Designing a minibinder against a ketosteroid isomerase homolog

How does a small protein hold on to a surface where greasy side chains lie among charged ones? That is the problem posed by this site on a ketosteroid isomerase homolog from Actinomycetes. It spans the start of the chain, a helix that mixes opposite charges with hydrophobic residues, and strands carrying arginines and a tryptophan. A partner has to cover nonpolar surface without stranding the polar groups beside it.

Target sequence: MTTETEASVRELIELHERWFAAAENKDVEASMEPISADIISYEHVSPLQFTALDDIRKECQRGFEQELDDFTWTVPDLRVIVREDLGVAWGLNRMASRRPDGTERVTWSRGTRIFRKVDGKWLMVHQHVSFPFEPETGAAALALAP

Starting binder, 91 residues: SNLSEEQLKAVKKAIIDLVKEEGMEKEAKALYDFLKGGAVTAKSLEETEELLEKAAEKTGISKEEIFDALADEEEEMEDFLEELKEILKNQ

Structure prediction before any mutation:
């Protein structure tokens, strides 16, 4: 473990903070900024995987157009491990927004993200995001909470 | 590490004193877990930084040099980390 590892952990924590802020502002280009051109993303929606930046950008744009008011995104238990130019981060995503009647909608999902440092910059090369599903119905378990 | 034996002794003493006399058990545990390759959170990173800053104040040695010395895999530092672990169990 080195001082550079400590700085890299801080950089990845701050990267997540900026990434969440970009999504809260519905800023598509800022949301794409930490994503590697080599990304492979397993999202909690179809298709089975995303491997092209343009497809991810389109999904990001579509999601922001449909997002409810006052959207916030946090990972309160975000955990980070760094070894040299490899970083892994995981935790429970809390996503909250305001319904038209003024009540809060909150969902919790699980996320694991893998980063590589390329030319001094941390870029996401993989993401896996999911909800559990109910085995008897096959439905996503959207109402769970820690 | 680049620290002399006298500097290493000062660092070890400072950390032990911070735990035993200034109540920094959580911060020392965060540092210990980080050095052993555990996952780091925003909270445990802050706790690690606080301990290193206080140790740097007590010793006049930069926190980077302190961290690098503690991360050294030599037998002397491994022995210190085991001592620290035992102290943390008793606090």
């Amino acid at each position: 473990m080195t001082t550079e590892t400590e700085a890299s952990v801080r950089e990845l924590i701050e990267l997540h903070e900026r990434w969440f802020a970009a999504a809260e502002n519905k800023d598509v280009e800022a949301s794409m900024e930490p994503i590697s051109a080599d990304i492979i993303s397993y999202e909690h929606v179809s298709p089975l995987q995303f491997t092209a930046l343009d497809d991810i950008r389109k999904e990001c744009q579509r999601g922001f157009e449909q997002e409810l008011d006052d959207f916030t995104w946090t990972v309160p238990d975000l955990r980070v491990i760094v070894r040299e130019d490899l970083g892994v981060a995981w935790g429970l995503n809390r996503m909250a927004s305001r319904r038209p009647d003024g009540t809060e909608r909150v969902t919790w999902s699980r996320g694991t993200r893998i980063f590589r440092k390329v030319d001094g910059k941390w870029l996401m090369v993989h993401q896996h995001v999911s909800f559990p599903f109910e085995p008897e119905t096959g439905a996503a378990a959207l109402a769970l909470a820690p | 590490s680049n620290l002399s034996e006298e500097q290493l002794k000062a660092v070890k003493k400072a950390i032990i004193d911070l735990v035993k006399e200034e109540g920094m058990e959580k911060e020392a545990k965060a540092l210990y877990d980080f050095l052993k390759g555990g996952a780091v959170t925003a909270k445990s990173l802050e706790e690690t930084e606080e301990l290193l800053e206080k140790a740097a104040e007590k010793t006049g040695i930069s926190k980077e040099e302190i961290f690098d010395a503690l991360a050294d895999e030599e037998e002397e530092m491994e022995d210190f980390l085991e001592e620290l672990k035992e102290i943390l169990k008793n606090q």

All structures and outcomes here are computed, with effects on binding judged from how the modelled interfaces are rated and not from experiment. Each trial mutates the running best and is compared with it. Mutations are always in the binder.

Trial 1. What happens when A39Y and F67T are made together? The binder's loop residue A39 rests against the target's R79, I81 and W90, while F67, in helix 4, lies on the target's M1, T2 and T3. Prediction: Computed binding goes up, and both mutations enter the running best. Y39 keeps alanine's contacts and adds a hydrogen bond to R79, whereas T67 only grazes the start of the target chain. A ring with a polar tip plausibly suits this partly charged, partly hydrophobic patch, but neither mutation can be credited separately.

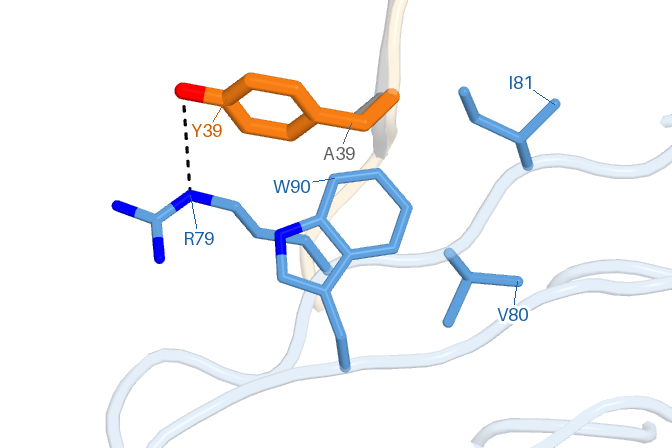
A39Y beside the target's R79, V80, I81 and W90, with the old side chain gray, the new one orange and target residues blue. Throughout, dashed lines are the polar contacts of just the one model drawn; the text follows the consensus of the predictions, so the two can differ.

Trial 2. How does the binder respond to L45Q? L45, in helix 3, packs against the target's E6 and R10. Prediction: Predicted affinity falls sharply, and the mutation is dropped. The model cannot place the binder with confidence, so there are no new contacts to read. Although E6 and R10 end in charges, their stems are hydrocarbon, and leucine may cover those stems better than a polar amide can.

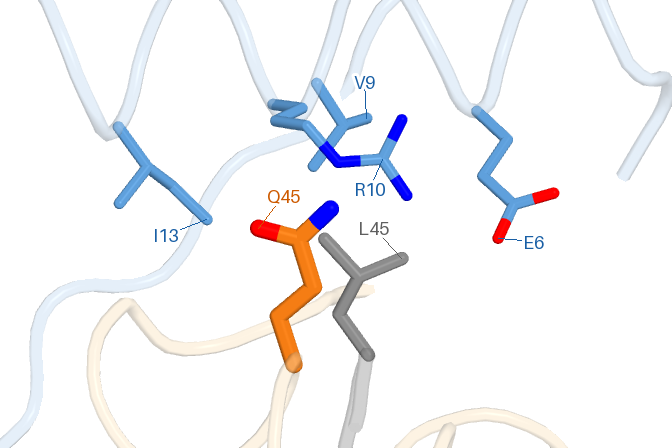
L45Q with the target's E6, V9, R10 and I13.

Trial 3. What does D68Y do? D68, in helix 4, hydrogen bonds to both the side chain and the backbone of the target's T3. Prediction: The change is predicted to be severely damaging and is not kept. No reliable complex emerges. A short carboxylate is well suited to accepting hydrogen bonds at the start of a helix, where T3 sits, and the much larger tyrosine probably cannot reproduce that geometry.

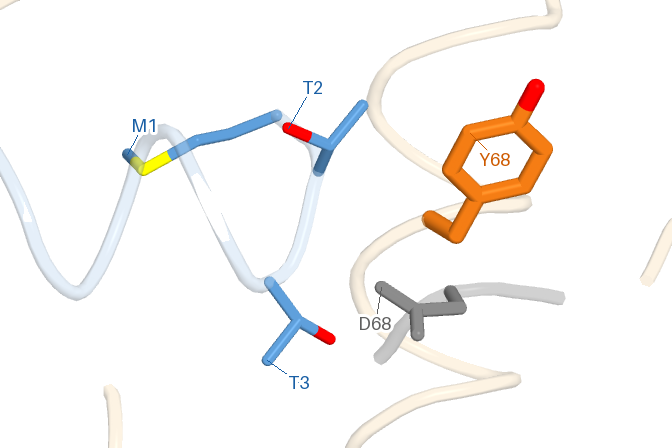
D68Y with the target's M1, T2 and T3.

Trial 4. What comes of pairing G37Y with A42G? G37, in the binder's loop, makes a backbone hydrogen bond to the target's R83, and A42, in helix 3, sits against the target's I13. Prediction: This design ranks far worse, has no dependable binding position and is set aside. Tyrosine may resist a loop shape that glycine allows, while glycine at 42 removes the methyl group facing I13 and could loosen the helix. Either or both may be responsible.

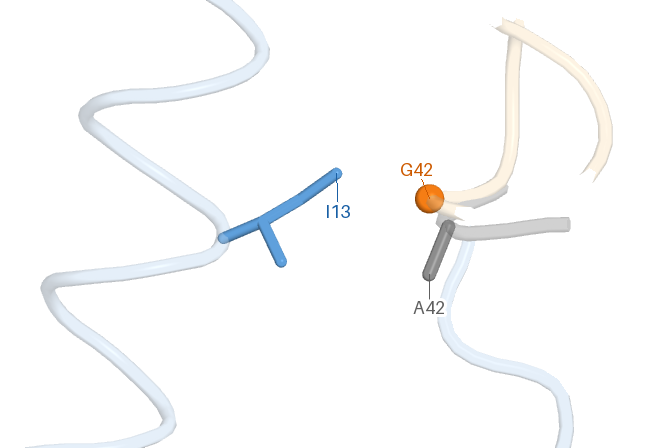
A42G with the target's I13.

Trial 5. Where do E25I and E49S lead? E25, in helix 2, has no lasting contact with the target. E49, in helix 3, forms a salt bridge with the target's R10 but also presses against the like-charged E6. Prediction: The modelled interaction gets stronger, and both mutations are carried forward. I25 stays off the interface, and S49 just brushes R10. The binder's K63 now pairs with E6, though it also nears the positive R10, and T67 settles against the target's T2. Relief of repulsion with E6 may outweigh the lost salt bridge, but an indirect effect of I25 cannot be excluded.

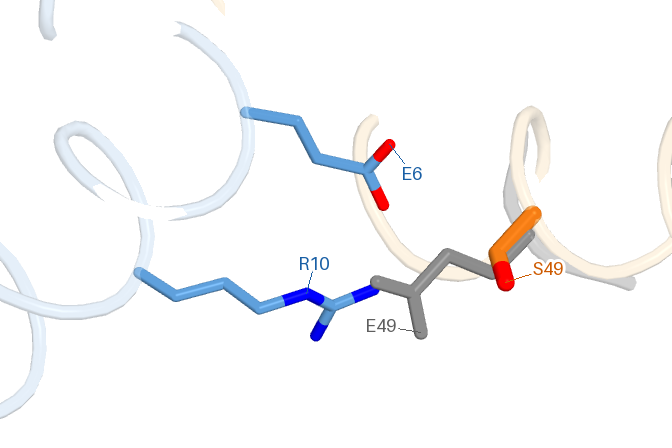
E49S with the target's E6 and R10.

Trial 6. What is the effect of T41S with A71S? The binder's loop residue T41 lightly touches the target's I13, L78 and R79, and A71, in helix 4, packs against the target's M1 and T2. Prediction: Computed binding goes down steeply, so the running best stands. S71 keeps alanine's contacts and adds a hydrogen bond to the backbone of M1. S41 no longer reaches R79, and T67 loses its packing against T2. These small shifts do not readily explain so large a loss.

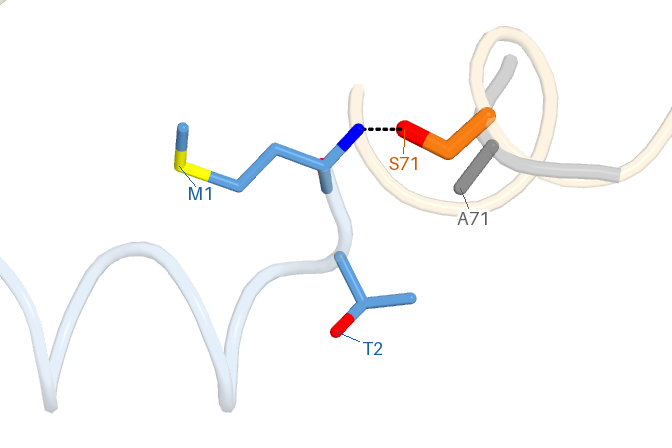
A71S with the target's M1 and T2.

Trial 7. How does A71V fare? It puts a branched side chain where the binder's alanine meets the target's M1 and T2. Prediction: The modelled interaction gets much weaker, and alanine stays. Despite being larger, V71 makes only glancing contact with M1, and T67 again comes away from T2. The likely reading is that helix 4 lies too close to the target here to accommodate a branch.

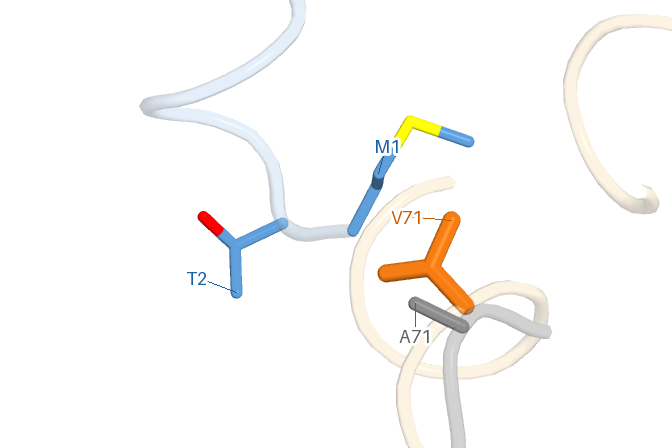
A71V with the target's M1 and T2.

Trial 8. What follows from F34I together with L45F? F34, in helix 2, rests on the target's M1, and L45 covers the target's E6 and R10. Prediction: The pair ranks far worse and is discarded. I34 still meets M1, while F45 retains E6 and R10 and extends to M1 and V9. The binder's K63 also moves away from R10. Nothing in these contacts accounts for the drop. The ring may crowd the interface, or isoleucine may fit poorly at 34, but wider contact alone does not earn a better prediction.

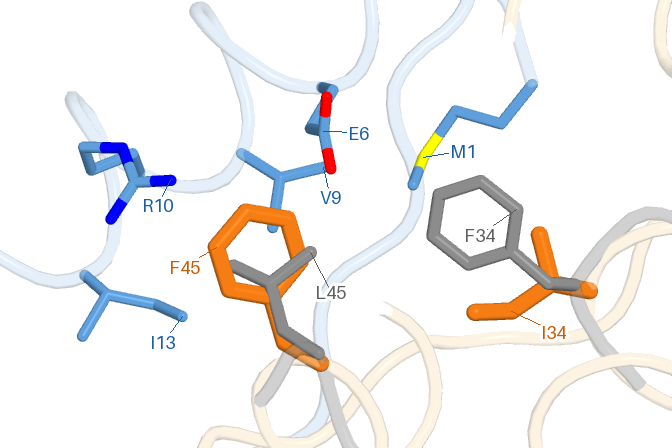
L45F and F34I with the target's M1, E6, V9, R10 and I13.

Trial 9. What if L45F is combined with Y39E? L45 lies against the target's E6 and R10, while Y39 hydrogen bonds to the target's R79 and packs against R79, I81 and W90. Prediction: Predicted affinity falls a long way, and neither mutation is kept. The binder's placement becomes uncertain. Glutamate could in principle pair with R79, but it would be a poor cover for I81 and W90. Since L45F was also in the previous trial, the loss cannot be pinned on Y39E.

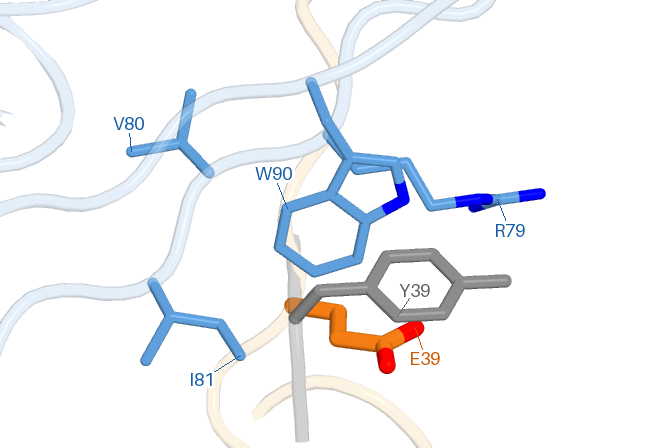
Y39E with the target's R79, V80, I81 and W90.

Trial 10. What does A71S do on its own? The binder's A71 is still in contact with the target's M1 and T2. Prediction: The mutation is predicted to be tolerated, ranking about level with the running best, which keeps alanine. S71 preserves the packing and hydrogen bonds to the backbone of M1, with no evident benefit. Serine is presumably small enough to fit where valine is not. This also suggests that the loss in trial 6 comes from T41S, alone or in combination with A71S.

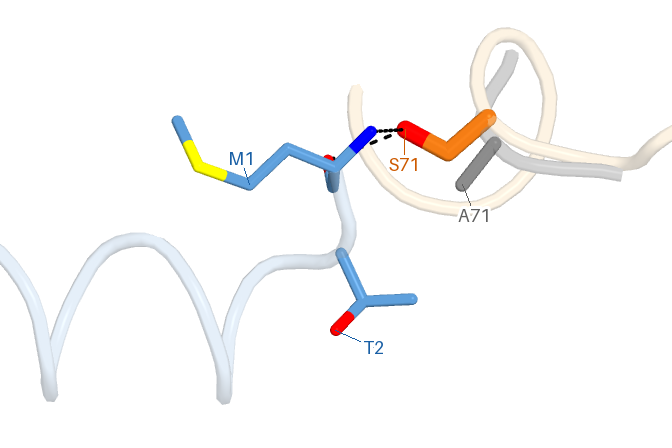
A71S with the target's M1 and T2.

Trial 11. How does F34M affect the interface? The binder's phenylalanine packs against the target's M1. Prediction: Computed binding goes up, and M34 joins the running best. Methionine holds the same contact with M1. Elsewhere the binder's T41 now packs against the target's R79, while K63 gives up its salt bridge with E6. A flexible, unbranched side chain may let the surfaces settle together more easily, although the contacts offer no clear explanation.

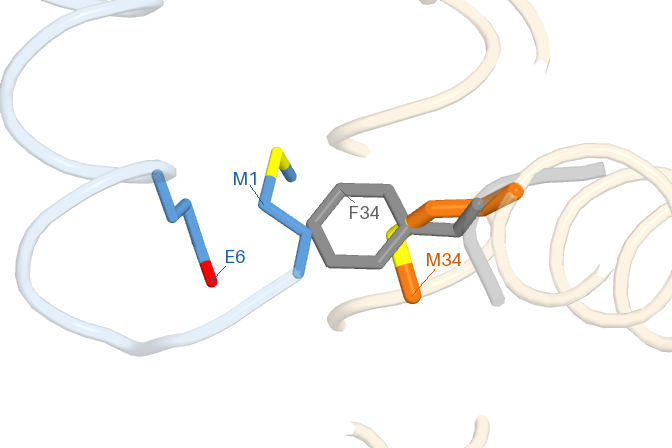
F34M with the target's M1 and E6.

Trial 12. What results from V40Y plus T67Y? The binder's loop residue V40 packs against the target's V9 and makes a backbone-to-backbone hydrogen bond with V80. T67 skims the target's M1, T2, T3 and E6. Prediction: The combination is predicted to be highly damaging and is left behind, with no trustworthy arrangement of the complex. A bulky ring at 40 might push the loop away from V80. Position 67 held a ring in the starting design, which makes V40Y the likelier cause, but this trial does not separate them.

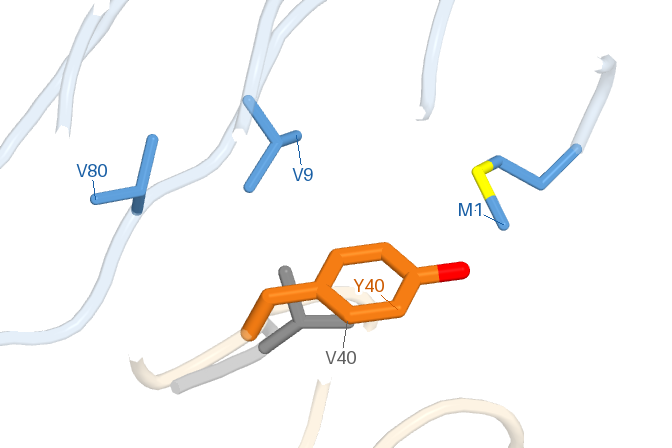
V40Y with the target's M1, V9 and V80.

Trial 13. What about L45N? Asparagine is close in shape to the binder's leucine, which packs against the target's E6 and R10. Prediction: The modelled interaction gets far weaker, and leucine remains. As with glutamine, the model finds no convincing way to seat the binder. Similar losses with a longer and a shorter amide suggest that this position needs nonpolar character as well as a suitable size.

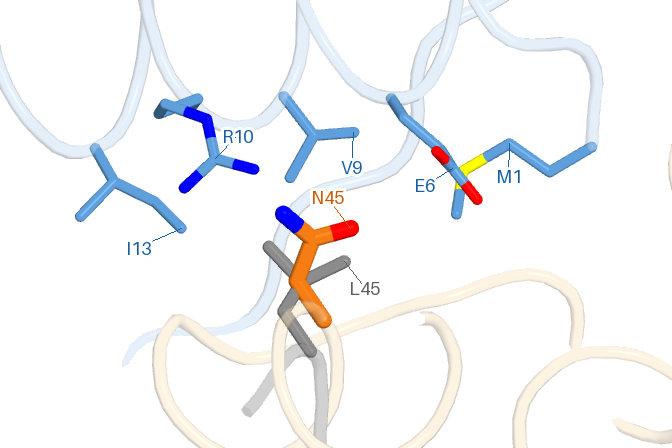
L45N with the target's M1, E6, V9, R10 and I13.

Trial 14. What does I16Y bring? I16, in the binder's helix 1, makes no persistent contact with the target. Prediction: Computed binding is essentially unchanged, and the running best keeps isoleucine. Y16 does not engage the target either, which probably explains why the swap matters so little.

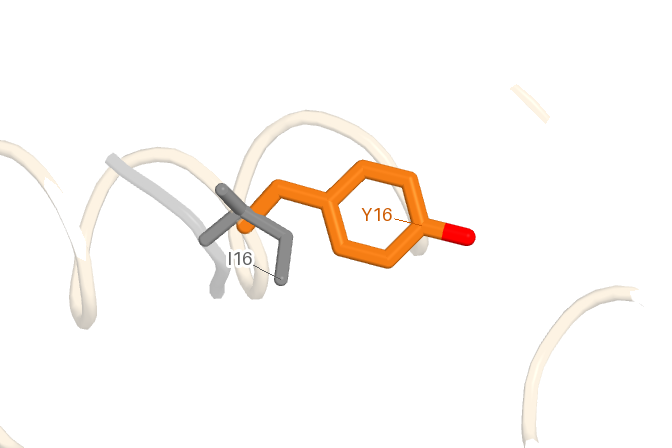
I16Y, with no target residue near enough to be drawn.

Trial 15. How does M34R play out? The binder's methionine lies against the target's M1, and the replacement carries a positive charge. Prediction: Predicted affinity rises, and R34 is carried forward. Arginine still packs against M1, and it adds a hydrogen bond to that residue's backbone and a salt bridge with the target's E6. The binder's V40 gains contact with M1 too. Arginine's long stem appears to take over methionine's role, while its tip serves an acid that lost its K63 partner in trial 11.

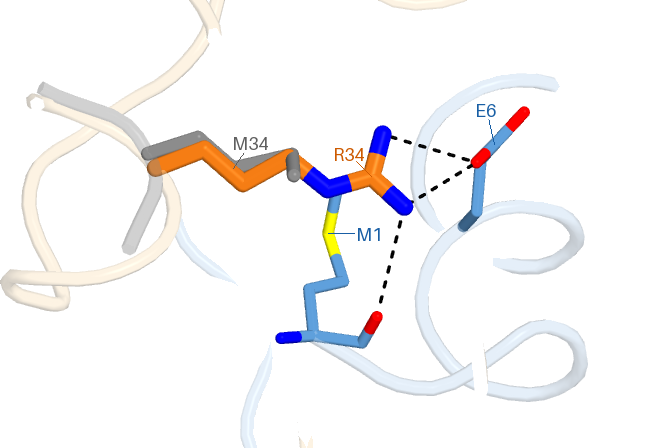
M34R with the target's M1 and E6.

Trial 16. What happens with Y39A and L45E? Y39 covers the target's R79, I81 and W90 and hydrogen bonds to R79, while L45 rests on the target's E6 and R10. Prediction: The design ranks far worse and is not adopted. No binding position is predicted with confidence. Alanine gives up the ring and its hydrogen bond, and glutamate puts a negative charge next to E6. The starting design had alanine at 39 and still formed a modelled interface, so L45E is the stronger suspect, though it is not tested alone.

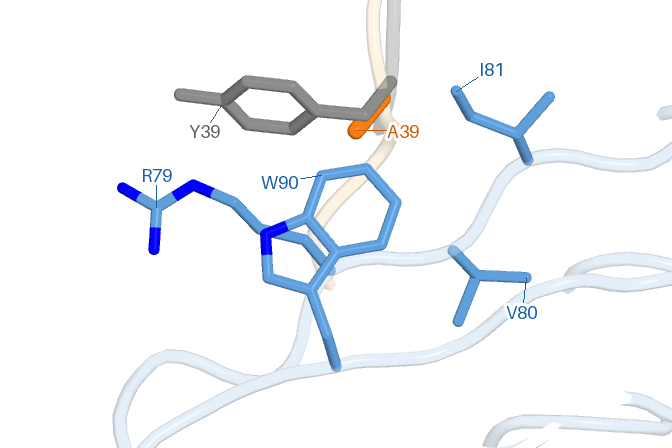
Y39A with the target's R79, V80, I81 and W90.

The best design overall is the one from trial 15, carrying E25I, F34R, A39Y, E49S and F67T. It ranks far better than the start, and its interface is predicted with confidence.

Final binder: SNLSEEQLKAVKKAIIDLVKEEGMIKEAKALYDRLKGGYVTAKSLEETSELLEKAAEKTGISKEEITDALADEEEEMEDFLEELKEILKNQ

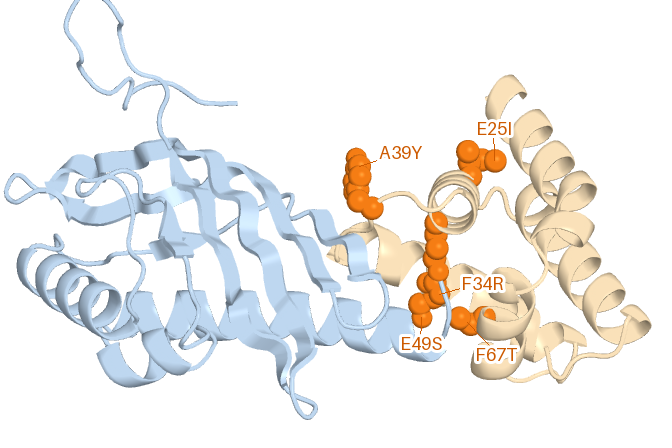
The whole final complex, with the target pale blue, the binder pale orange and side chains that differ from the start shown as orange spheres.

What does this target want from a binder? At the start of the target chain, the predictions favor arginine at binder position 34, packing against M1 and pairing with E6. They also favor aspartate at 68 to hydrogen bond with T3, and a small residue, alanine or serine, at 71.

Along the target's helix, they favor leucine at 45 over E6 and R10. The best design also has A42 against I13 and E46 paired with R10, while small, neutral S49 replaces an acid that sat close to E6. Beside the target's strands, the favored loop has G37 and V40 making backbone hydrogen bonds to R83 and V80, threonine at 41 against R79, and tyrosine at 39 across R79, I81 and W90. The preferences in this loop and at 42 and 49 rest on paired mutations and are less certain.

The predictions argue against polar residues at 45, valine at 71 and tyrosine at 68, and more tentatively against rings at 37, 40 and 45 or trimming the side chains at 41 and 42. Overall, they favor side chains that fit the available space, cover the target's hydrocarbon and bring polar groups to complementary partners.